Mutations in an antibody Fv directed at a MarR-type domain

A helical arginine of the target, approached by acidic side chains from both antibody chains, is the most distinctive residue of this site. The target is an HTH marR-type domain-containing protein from Eubacteriales. All structures and binding changes described here are computational predictions, and none has been observed experimentally.

Target sequence: MDLTVNEMHLLESVEKNGDNGITISDIAEDLHITLPSVTIAINKLMKKGYVEKKRGGSDGRMVYVVLTRHGHRVNLVHHKFHEDMVSAVSGELSEEEKDVLIIGMTKLNQFFQRKIVIMEE

Starting Fv: VH: EVKLEESGGGLVQPGGSMKLSCATSGFTFSDYVMDWVRQSPEKGLEWVAEILPKDLYYATYYAESVKGRFTISRDDSKRRVYLQMNTLRAEDTGIYYCTGGDYLAFYLLYWGQGTLVTVSA VL: DVVMTQTPLSLPVSLGNQASISCRSSQSLLLSNGNTFLHWYLQKPGQSPKLLIYKVSNRASGVPDRFSGSGSGTDFTLKISRVEAEDLGVYFCSQDSYKSITFGSGTKLEIK

Structure prediction before any mutation:
Amino acid sequence: MDLTVNEMHLLESVEKNGDNGITISDIAEDLHITLPSVTIAINKLMKKGYVEKKRGGSDGRMVYVVLTRHGHRVNLVHHKFHEDMVSAVSGELSEEEKDVLIIGMTKLNQFFQRKIVIMEE
Amino acid sequence: EVKLEESGGGLVQPGGSMKLSCATSGFTFSDYVMDWVRQSPEKGLEWVAEILPKDLYYATYYAESVKGRFTISRDDSKRRVYLQMNTLRAEDTGIYYCTGGDYLAFYLLYWGQGTLVTVSA
Amino acid sequence: DVVMTQTPLSLPVSLGNQASISCRSSQSLLLSNGNTFLHWYLQKPGQSPKLLIYKVSNRASGVPDRFSGSGSGTDFTLKISRVEAEDLGVYFCSQDSYKSITFGSGTKLEIK
């Protein structure tokens, strides 16, 4: 798979609304980044074949981002990899240590997200 | 020569359980995505479930109509794929096909002969 | 889910004549990377489905050149230039462009 950590987070954000898709504005809010940064990243993911835009709303002015079959499979793989990683280390860590690890990984992902957005601008 | 042979079908009461098996040969099973597809007169062909190969962490995906009731699994050492079906309903009646394809091809290349599942009181 | 609509549902044809089967999707199957994962399967009597055409127009291995696929976006066509007895069966279109695989209802090709 040829995805960065931030691209994986974009795909996860798209998945949150299931099959209905999500607007670029809602992705920006979810990931705490600018609308132009989301647009650039979504266009890259579309060229990679992971997401697609579709129009919706009452007058067709809403633009939703949906997962392609390939994008959905990538999300499934990402989730399973993380489940397996957590499971593999769980017997060696207390519940408190697992909580700290999750917090640490979340902060690390947020750090990389900010670096990738800055580099794309 | 490629062979996919389903077994385990039969008559089952609503609410019952059944496990289908698919024996495979003639291709590198451990590299392939495996799917189950069913066929009924009422609904035609309907995709049911898929399981990705080991390198993609055996990630799984299910049709909404079977999610939570069916479990796909595979045993690479035996070159078999399975479908555990619980809480069966009349609408699950049909011929169940085991299918296989390459991860990036996005089509169903190999098909078994099918096994009949009848859910009836 | 993407709805796949096939027409006709039944297609009687004389041997040696051309047959044409239509498939329409509820949304465009053309992805921004240029791929269109629209496929055709043939289910001969008493058999399971078998891949016939993949990605709109590519014949699967062993499929005769009298079979051709065409179309774009939401409208797709399978043509059989000179129908033979071995071509009898039910033809299904399918899409893999989006999250769930979906199939058309099928077109039964019959000899007049």
């Amino acid at each position: 798979m040829d995805l960065t950590v931030n691209e994986m987070h974009l795909l996860e954000s798209v998945e949150k609304n299931g099959d209905n898709g999500i607007t670029i504005s809602d992705i920006a809010e979810d990931l705490h980044i600018t609308l132009p940064s989301v647009t650039i990243a979504i266009n890259k993911l579309m060229k990679k074949g992971y997401v697609e835009k579709k129009r919706g709303g009452s007058d067709g002015r809403m633009v939703y981002v949906v997962l392609t079959r390939h994008g959905h499979r990538v999300n499934l793989v990402h989730h399973k990899f993380h489940e397996d990683m957590v499971s593999a280390v769980s017997g060696e860590l207390s519940e408190e240590e697992k909580d700290v690890l999750i917090i640490g990984m979340t902060k690390l992902n947020q750090f990389f997200q900010r670096k990738i957005v800055i580099m794309e601008e | 020569e490629v062979k996919l042979e389903e077994s385990g079908g039969g008559l089952v009461q609503p609410g019952g359980s059944m496990k289908l098996s698919c024996a495979t040969s003639g291709f590198t099973f451990s590299d392939y995505v495996m799917d189950w597809v069913r066929q009924s007169p009422e609904k035609g062909l309907e995709w049911v479930a898929e399981i990705l190969p080991k390198d993609l962490y055996y990630a799984t995906y299910y049709a909404e109509s079977v999610k939570g009731r069916f479990t796909i699994s595979r045993d690479d050492s035996k070159r078999r794929v399975y479908l555990q079906m619980n809480t069966l309903r009349a609408e699950d009646t049909g011929i169940y096909y085991c299918t296989g394809g390459d991860y990036l091809a996005f089509y169903l290349l190999y098909w078994g002969q099918g096994t009949l599942v009848t859910v009836s009181a | 889910d993407v709805v796949m609509t096939q027409t006709p549902l039944s297609l009687p044809v004389s041997l040696g004549n051309q047959a044409s089967i239509s498939c329409r999707s509820s949304q465009s199957l053309l992805l921004s990377n240029g791929n269109t994962f629209l496929h055709w399967y043939l289910q001969k009597p008493g058999q399971s489905p078998k891949l016939l055409i993949y990605k709109v127009s590519n014949r699967a291995s062993g499929v005769p050149d009298r079979f051709s696929g065409s179309g774009s976006g939401t409208d797709f066509t399978l043509k059989i230039s000179r129908v033979e007895a071995e071509d009898l069966g039910v033809y299904f279109c399918s899409q893999d462009s989006y999250k769930s695989i979906t199939f058309g209802s099928g077109t039964k090709l019959e000899i007049k």

Numbering is sequential along each chain. Antibody residues are marked heavy or light, and unmarked residues belong to the target. The arginine, Arg69, initially forms salt bridges with heavy Asp35, heavy Glu50 and light Asp96. Heavy CDR-H2 covers the helical surface from Arg73 to Phe81, while the light chain reaches a strand bearing Glu52. Each candidate is built on, and compared with, the incumbent, the best design so far.

The first candidate, light p.Ser32Ile + light p.Asp96Glu, scores far below the incumbent. In CDR-L1, the serine rests against Met46 and hydrogen bonds to Glu52 through both backbone and side chain; in CDR-L3, the aspartate pairs with Arg69. Isoleucine removes a hydroxyl and glutamate lengthens the acid, but no reliable pose emerges to show which matters.

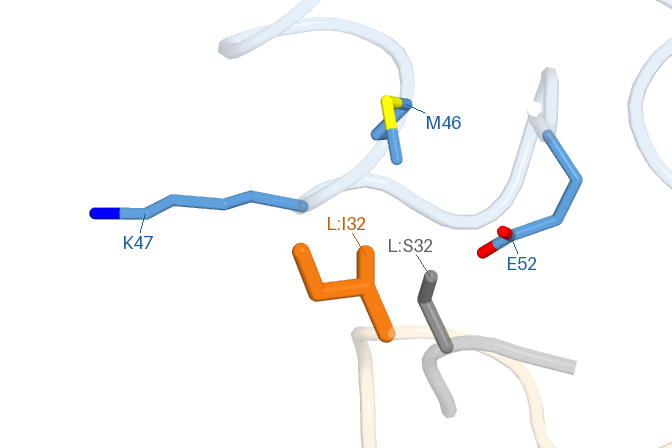
Light p.Ser32Ile beside Met46, Lys47 and Glu52, with the old side chain gray, the new one orange and target residues blue. Throughout, dashed lines are the polar contacts of just the one model drawn; some don't hold up in repeat predictions, and the text doesn't count them.

Heavy p.Leu52His, in CDR-H2, scores level with the incumbent. Histidine lies against Arg73 as leucine does, suggesting that this contact tolerates some polarity. A new salt bridge between light Lys99 and Glu15 brings no net gain.

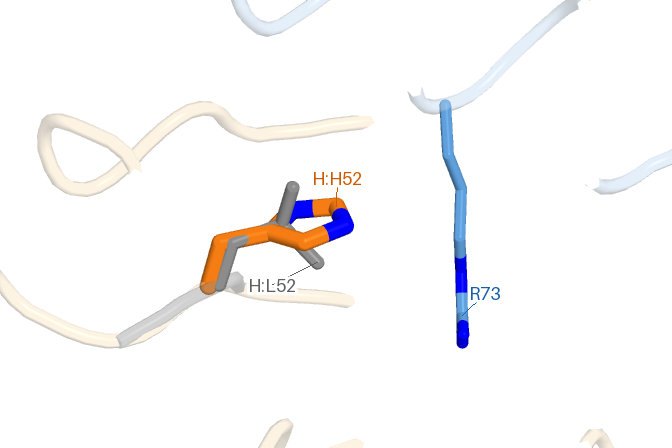
Heavy p.Leu52His beside Arg73, with the old binder superposed on the new pose.

Heavy p.Tyr57Met + light p.Ser32Lys scores far below the incumbent. The CDR-H2 tyrosine spans Val77, Lys80 and Phe81, a surface a flexible methionine may cover less well. Lysine could in principle pair with Glu52, but it also brings positive charge near Lys47. The complex cannot be modelled with confidence, so neither explanation can be checked.

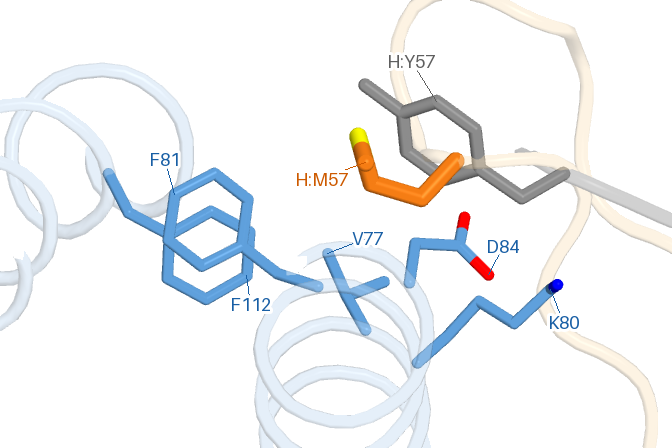
Heavy p.Tyr57Met with Val77, Lys80, Phe81, Asp84 and Phe112.

With light p.Asn33Tyr + light p.Ile101Leu, the design scores far below the incumbent. The CDR-L1 asparagine sits against the loop residue Gly49, and the CDR-L3 isoleucine against Arg69. A bulky ring might crowd the loop, or altered branching might disturb the arginine's surroundings; the pose is too uncertain to tell.

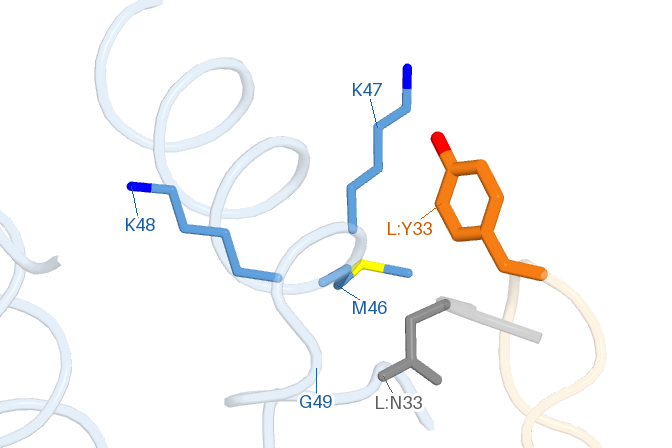
Light p.Asn33Tyr near Met46, Lys47, Lys48 and Gly49, with the variant superposed on the earlier pose.

Light p.Ser32Tyr scores about even with the incumbent. Tyrosine keeps the backbone hydrogen bond to Glu52 and extends the packing from Met46 to Lys47, while the side-chain hydrogen bond and the contact of light Asn33 with Gly49 disappear. The position evidently accepts a large residue, with added packing perhaps offsetting the lost bond.

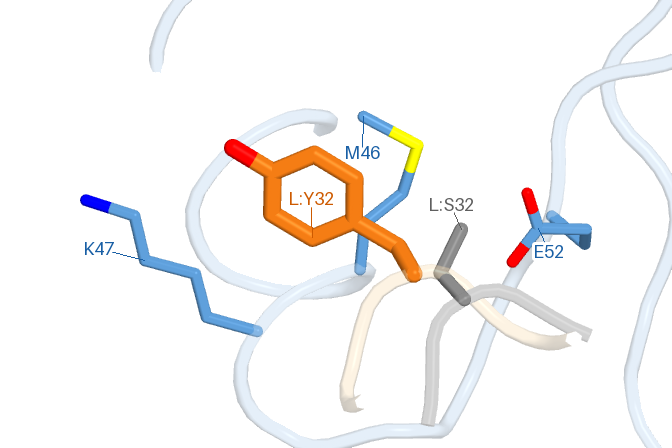
Light p.Ser32Tyr with Met46, Lys47 and Glu52.

On its own, light p.Asp96Glu scores much the same as the incumbent. The longer acid preserves both the packing and the salt bridge with Arg69. The first candidate's decline therefore probably stems from light Ile32, alone or in combination with this mutation.

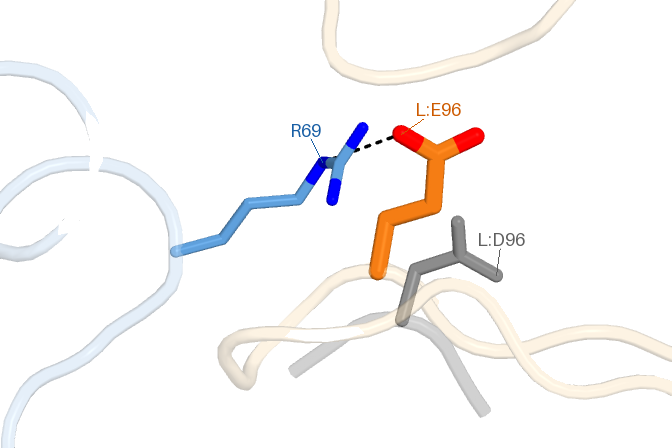
Light p.Asp96Glu beside Arg69.

Light p.Ile101Pro scores above the incumbent and replaces it. Proline lies against Arg69 just as isoleucine does, and the salt bridge from heavy Asp35 to that arginine is actually lost. The contacts do not explain the gain, although proline's restricted backbone may hold CDR-L3 in a suitable shape.

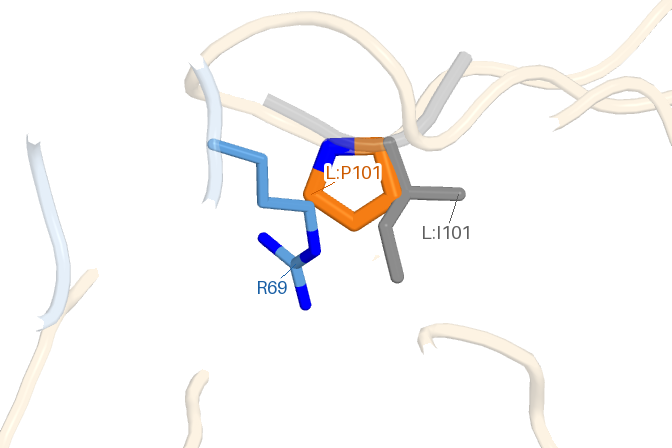
Light p.Ile101Pro beside Arg69.

Heavy p.Tyr58Pro, in CDR-H2, scores far below the new incumbent. The tyrosine only grazes Lys80, and proline makes no persistent contact. However, neighbouring heavy Ala59 loses its contact with Lys80, and light Lys99 its salt bridge with Asp19. Proline plausibly distorts the loop here, with effects extending beyond the mutated residue.

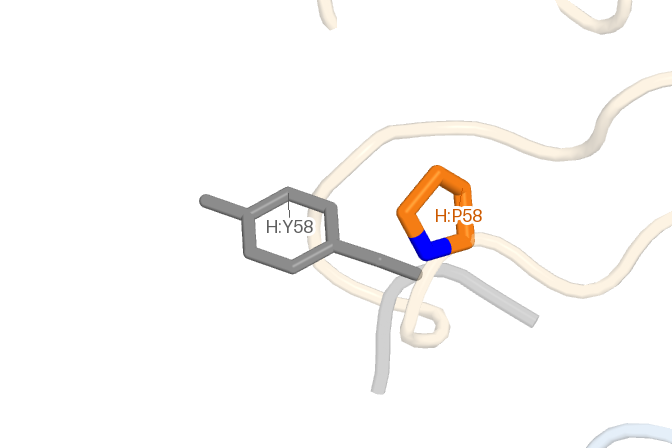
Heavy p.Tyr58Pro, with no target residue near enough to be drawn.

Heavy p.Glu50Tyr + light p.Tyr98Trp scores on a par with the incumbent, which stays. In CDR-H2, salt bridges to Arg69 and Arg73 give way to a hydrogen bond with Arg73 and packing against Arg73 and Leu76. In CDR-L3, tryptophan retains the tyrosine's contacts with Glu52 and Thr68 and adds Lys54, Val66 and Leu67. Light Lys99 loses its backbone bond to Arg69, and light Asp1 no longer sits near the similarly charged Asp19. Broader aromatic contact may compensate for lost charge pairing, but the separate effects are unknown.

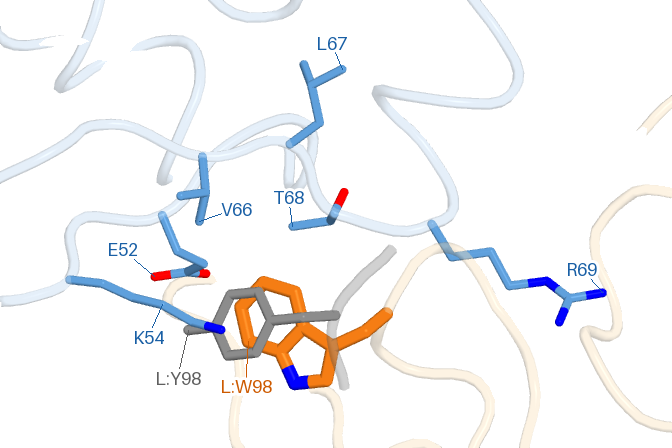
Light p.Tyr98Trp with Glu52, Lys54, Val66, Leu67, Thr68 and Arg69.

For heavy p.Asp35Met + heavy p.Tyr103Ile, the result is again level with the incumbent. The CDR-H1 aspartate is by now marginal to Arg69, as is the methionine, so its charge seems dispensable. In CDR-H3, isoleucine keeps the backbone hydrogen bond to Arg73 but forfeits the ring's packing. His70 gains a backbone bond from heavy Leu104 and contact with light Phe37, while light Lys99 loses its bond to Arg69. Neither mutation is retained.

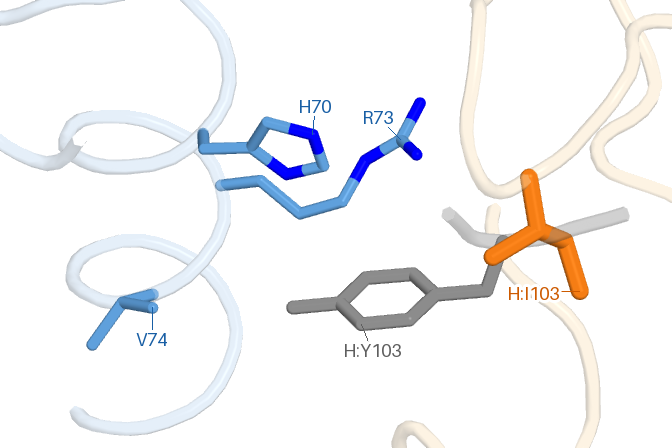
Heavy p.Tyr103Ile with His70, Arg73 and Val74.

Light p.Tyr98Gln scores below the incumbent. Where the ring lies against Glu52 and Thr68, glutamine merely brushes these residues and their neighbours. Contacts from light Leu31 to Thr68, light Asn33 to Gly49 and heavy Ala59 to Lys80 also go. A broad, rigid ring appears to seat this surface better than a flexible amide.

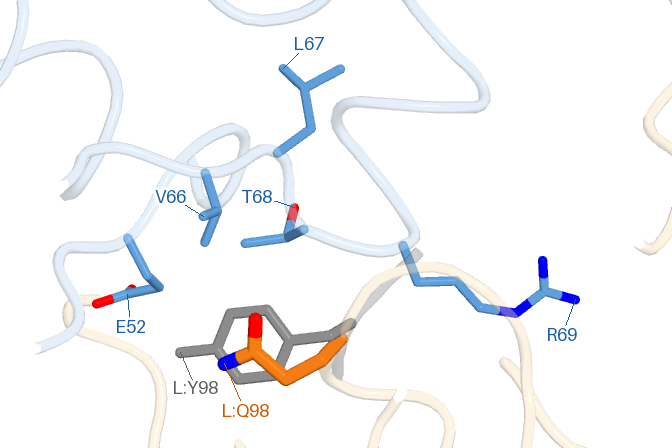
Light p.Tyr98Gln with Glu52, Val66, Leu67, Thr68 and Arg69, the old binder superposed on the new pose.

Heavy p.Asp102Leu + light p.Ser97Thr scores above the incumbent, and both mutations are carried forward. Neither aspartate nor leucine at this CDR-H3 position holds a lasting target contact, and the CDR-L3 threonine preserves serine's main-chain hydrogen bond with Arg69. Heavy Tyr103 now packs against and hydrogen bonds to His70, while light Asn33 leaves Gly49. The benefit may come indirectly through loop shape and cannot be assigned to either mutation.

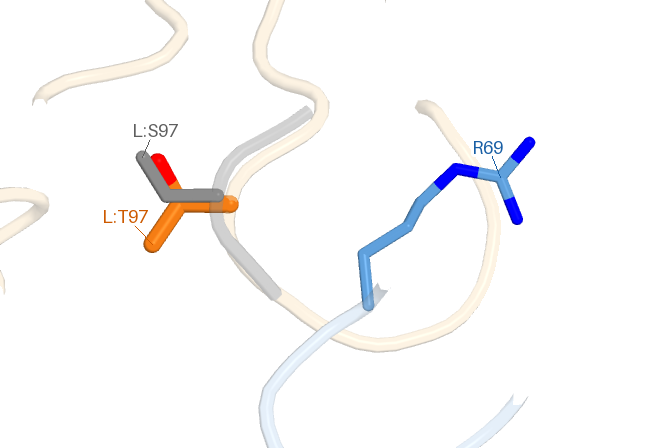
Light p.Ser97Thr beside Arg69.

Heavy p.Leu56Phe + light p.Ser100Pro scores above that design and becomes the incumbent. In CDR-H2, phenylalanine takes over leucine's contact with Val77, and adjacent heavy Tyr57 gains a backbone hydrogen bond to Lys80. In CDR-L3, proline gives up serine's faint contact with Arg69. Heavy Tyr103 loses its His70 contacts, and light Lys99 its backbone bond to Arg69. A larger hydrophobic face and a stiffer loop are both plausible contributors.

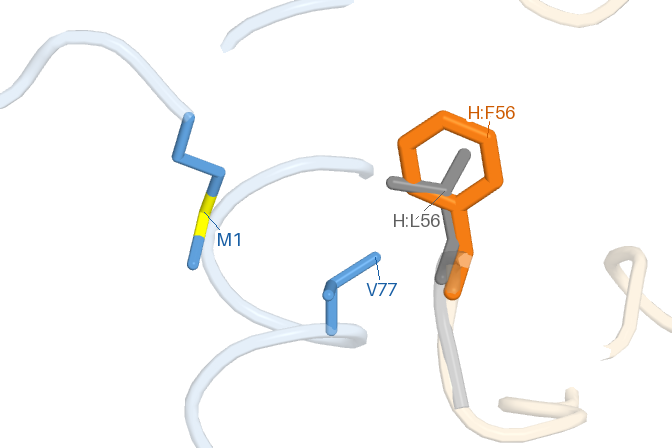
Heavy p.Leu56Phe with Val77 and Met1.

Heavy p.Val33Glu + light p.Tyr98Asp scores far below the incumbent. The CDR-H1 valine packs against Arg73, and the tyrosine now covers Glu52, Lys54 and Thr68. Although glutamate might pair with Arg73, aspartate removes the ring and puts an acid near Glu52. No dependable pose results, leaving the cause uncertain.

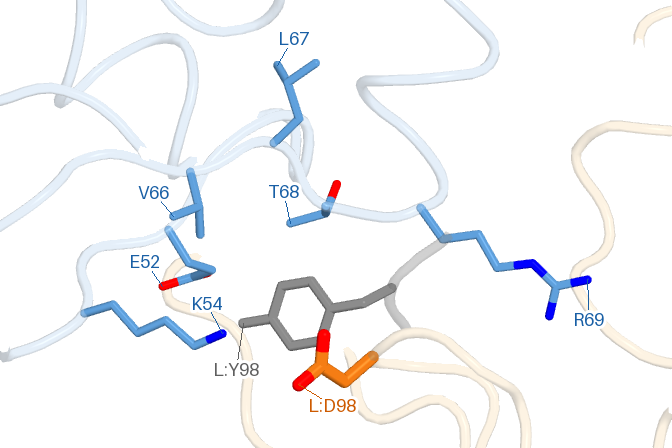
Light p.Tyr98Asp with Glu52, Lys54, Val66, Leu67, Thr68 and Arg69.

The candidate heavy p.Leu102Trp + light p.Asp96Ser scores far below the incumbent. Tryptophan, like the leucine, scarcely reaches Arg73. Serine loses the aspartate's salt bridge and close packing with Arg69, and the bond from heavy Tyr57 to Lys80 also disappears. Since glutamate is tolerated at light position 96, loss of charge is the likelier cause, though tryptophan's bulk may contribute.

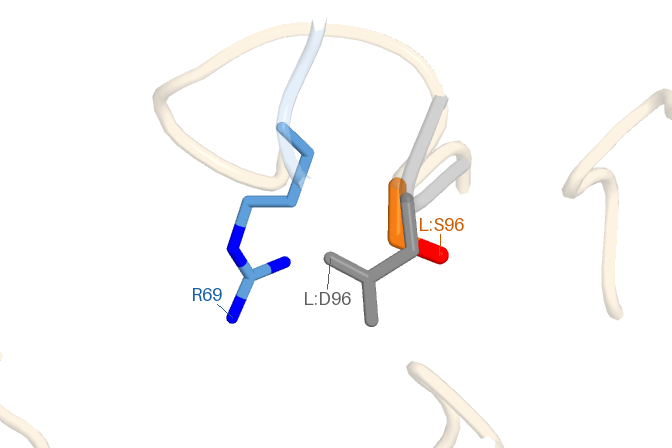
Light p.Asp96Ser beside Arg69.

Light p.Tyr98Arg scores below the incumbent. Despite a charge complementary to Glu52, arginine only skims the surface that tyrosine covers, and light Gln27 loses its hydrogen bond to Lys54. As with glutamine, a long polar side chain seems a poor substitute for the ring.

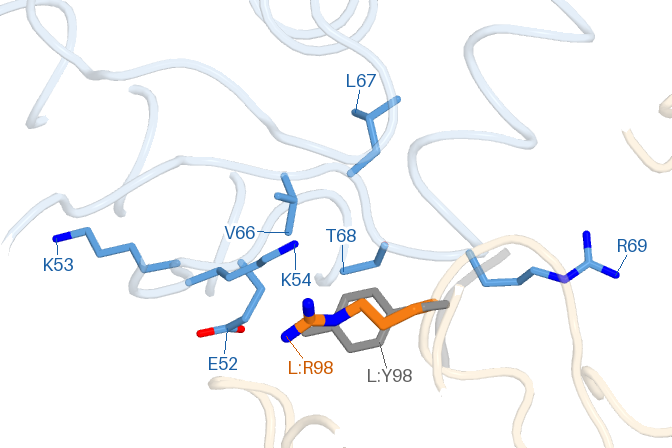
Light p.Tyr98Arg with Glu52, Lys53, Lys54, Val66, Leu67, Thr68 and Arg69.

The best design overall carries heavy p.Leu56Phe + heavy p.Asp102Leu + light p.Ser97Thr + light p.Ser100Pro + light p.Ile101Pro. It scores far above the starting Fv in predicted binding, and its interface is modelled with confidence.

Final Fv: VH: EVKLEESGGGLVQPGGSMKLSCATSGFTFSDYVMDWVRQSPEKGLEWVAEILPKDFYYATYYAESVKGRFTISRDDSKRRVYLQMNTLRAEDTGIYYCTGGLYLAFYLLYWGQGTLVTVSA VL: DVVMTQTPLSLPVSLGNQASISCRSSQSLLLSNGNTFLHWYLQKPGQSPKLLIYKVSNRASGVPDRFSGSGSGTDFTLKISRVEAEDLGVYFCSQDTYKPPTFGSGTKLEIK

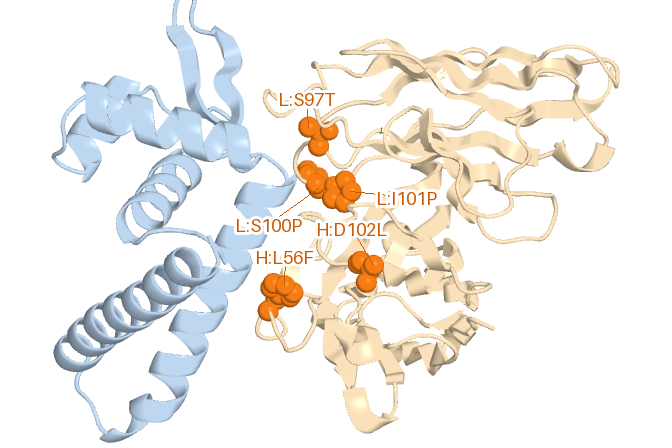
The final complex, with the target pale blue, the binder pale orange and side chains that differ from the start as orange spheres.

The predictions favor a binder that surrounds Arg69 with an acid at light 96, a main-chain hydrogen bond from light 97, and packing from light Pro101 and heavy Phe106. Heavy Glu50 bridges Arg69 and Arg73, although tyrosine is tolerated there alongside light Trp98. The helical surface from Leu76 to Phe81 suits hydrophobic and aromatic residues, notably heavy Phe56 and Tyr57, while the patch around Glu52 and Thr68 calls for an aromatic ring at light 98. Light 32 accepts serine or tyrosine, each keeping a backbone bond to Glu52.

The predictions disfavor glutamine or arginine at light 98 and proline at heavy 58, even though prolines near the end of CDR-L3 feature in improved designs. On the weaker evidence of paired mutations, they also argue against removing the charge at light 96 or the ring at heavy 57, and against aspartate at light 98 or isoleucine or lysine at light 32.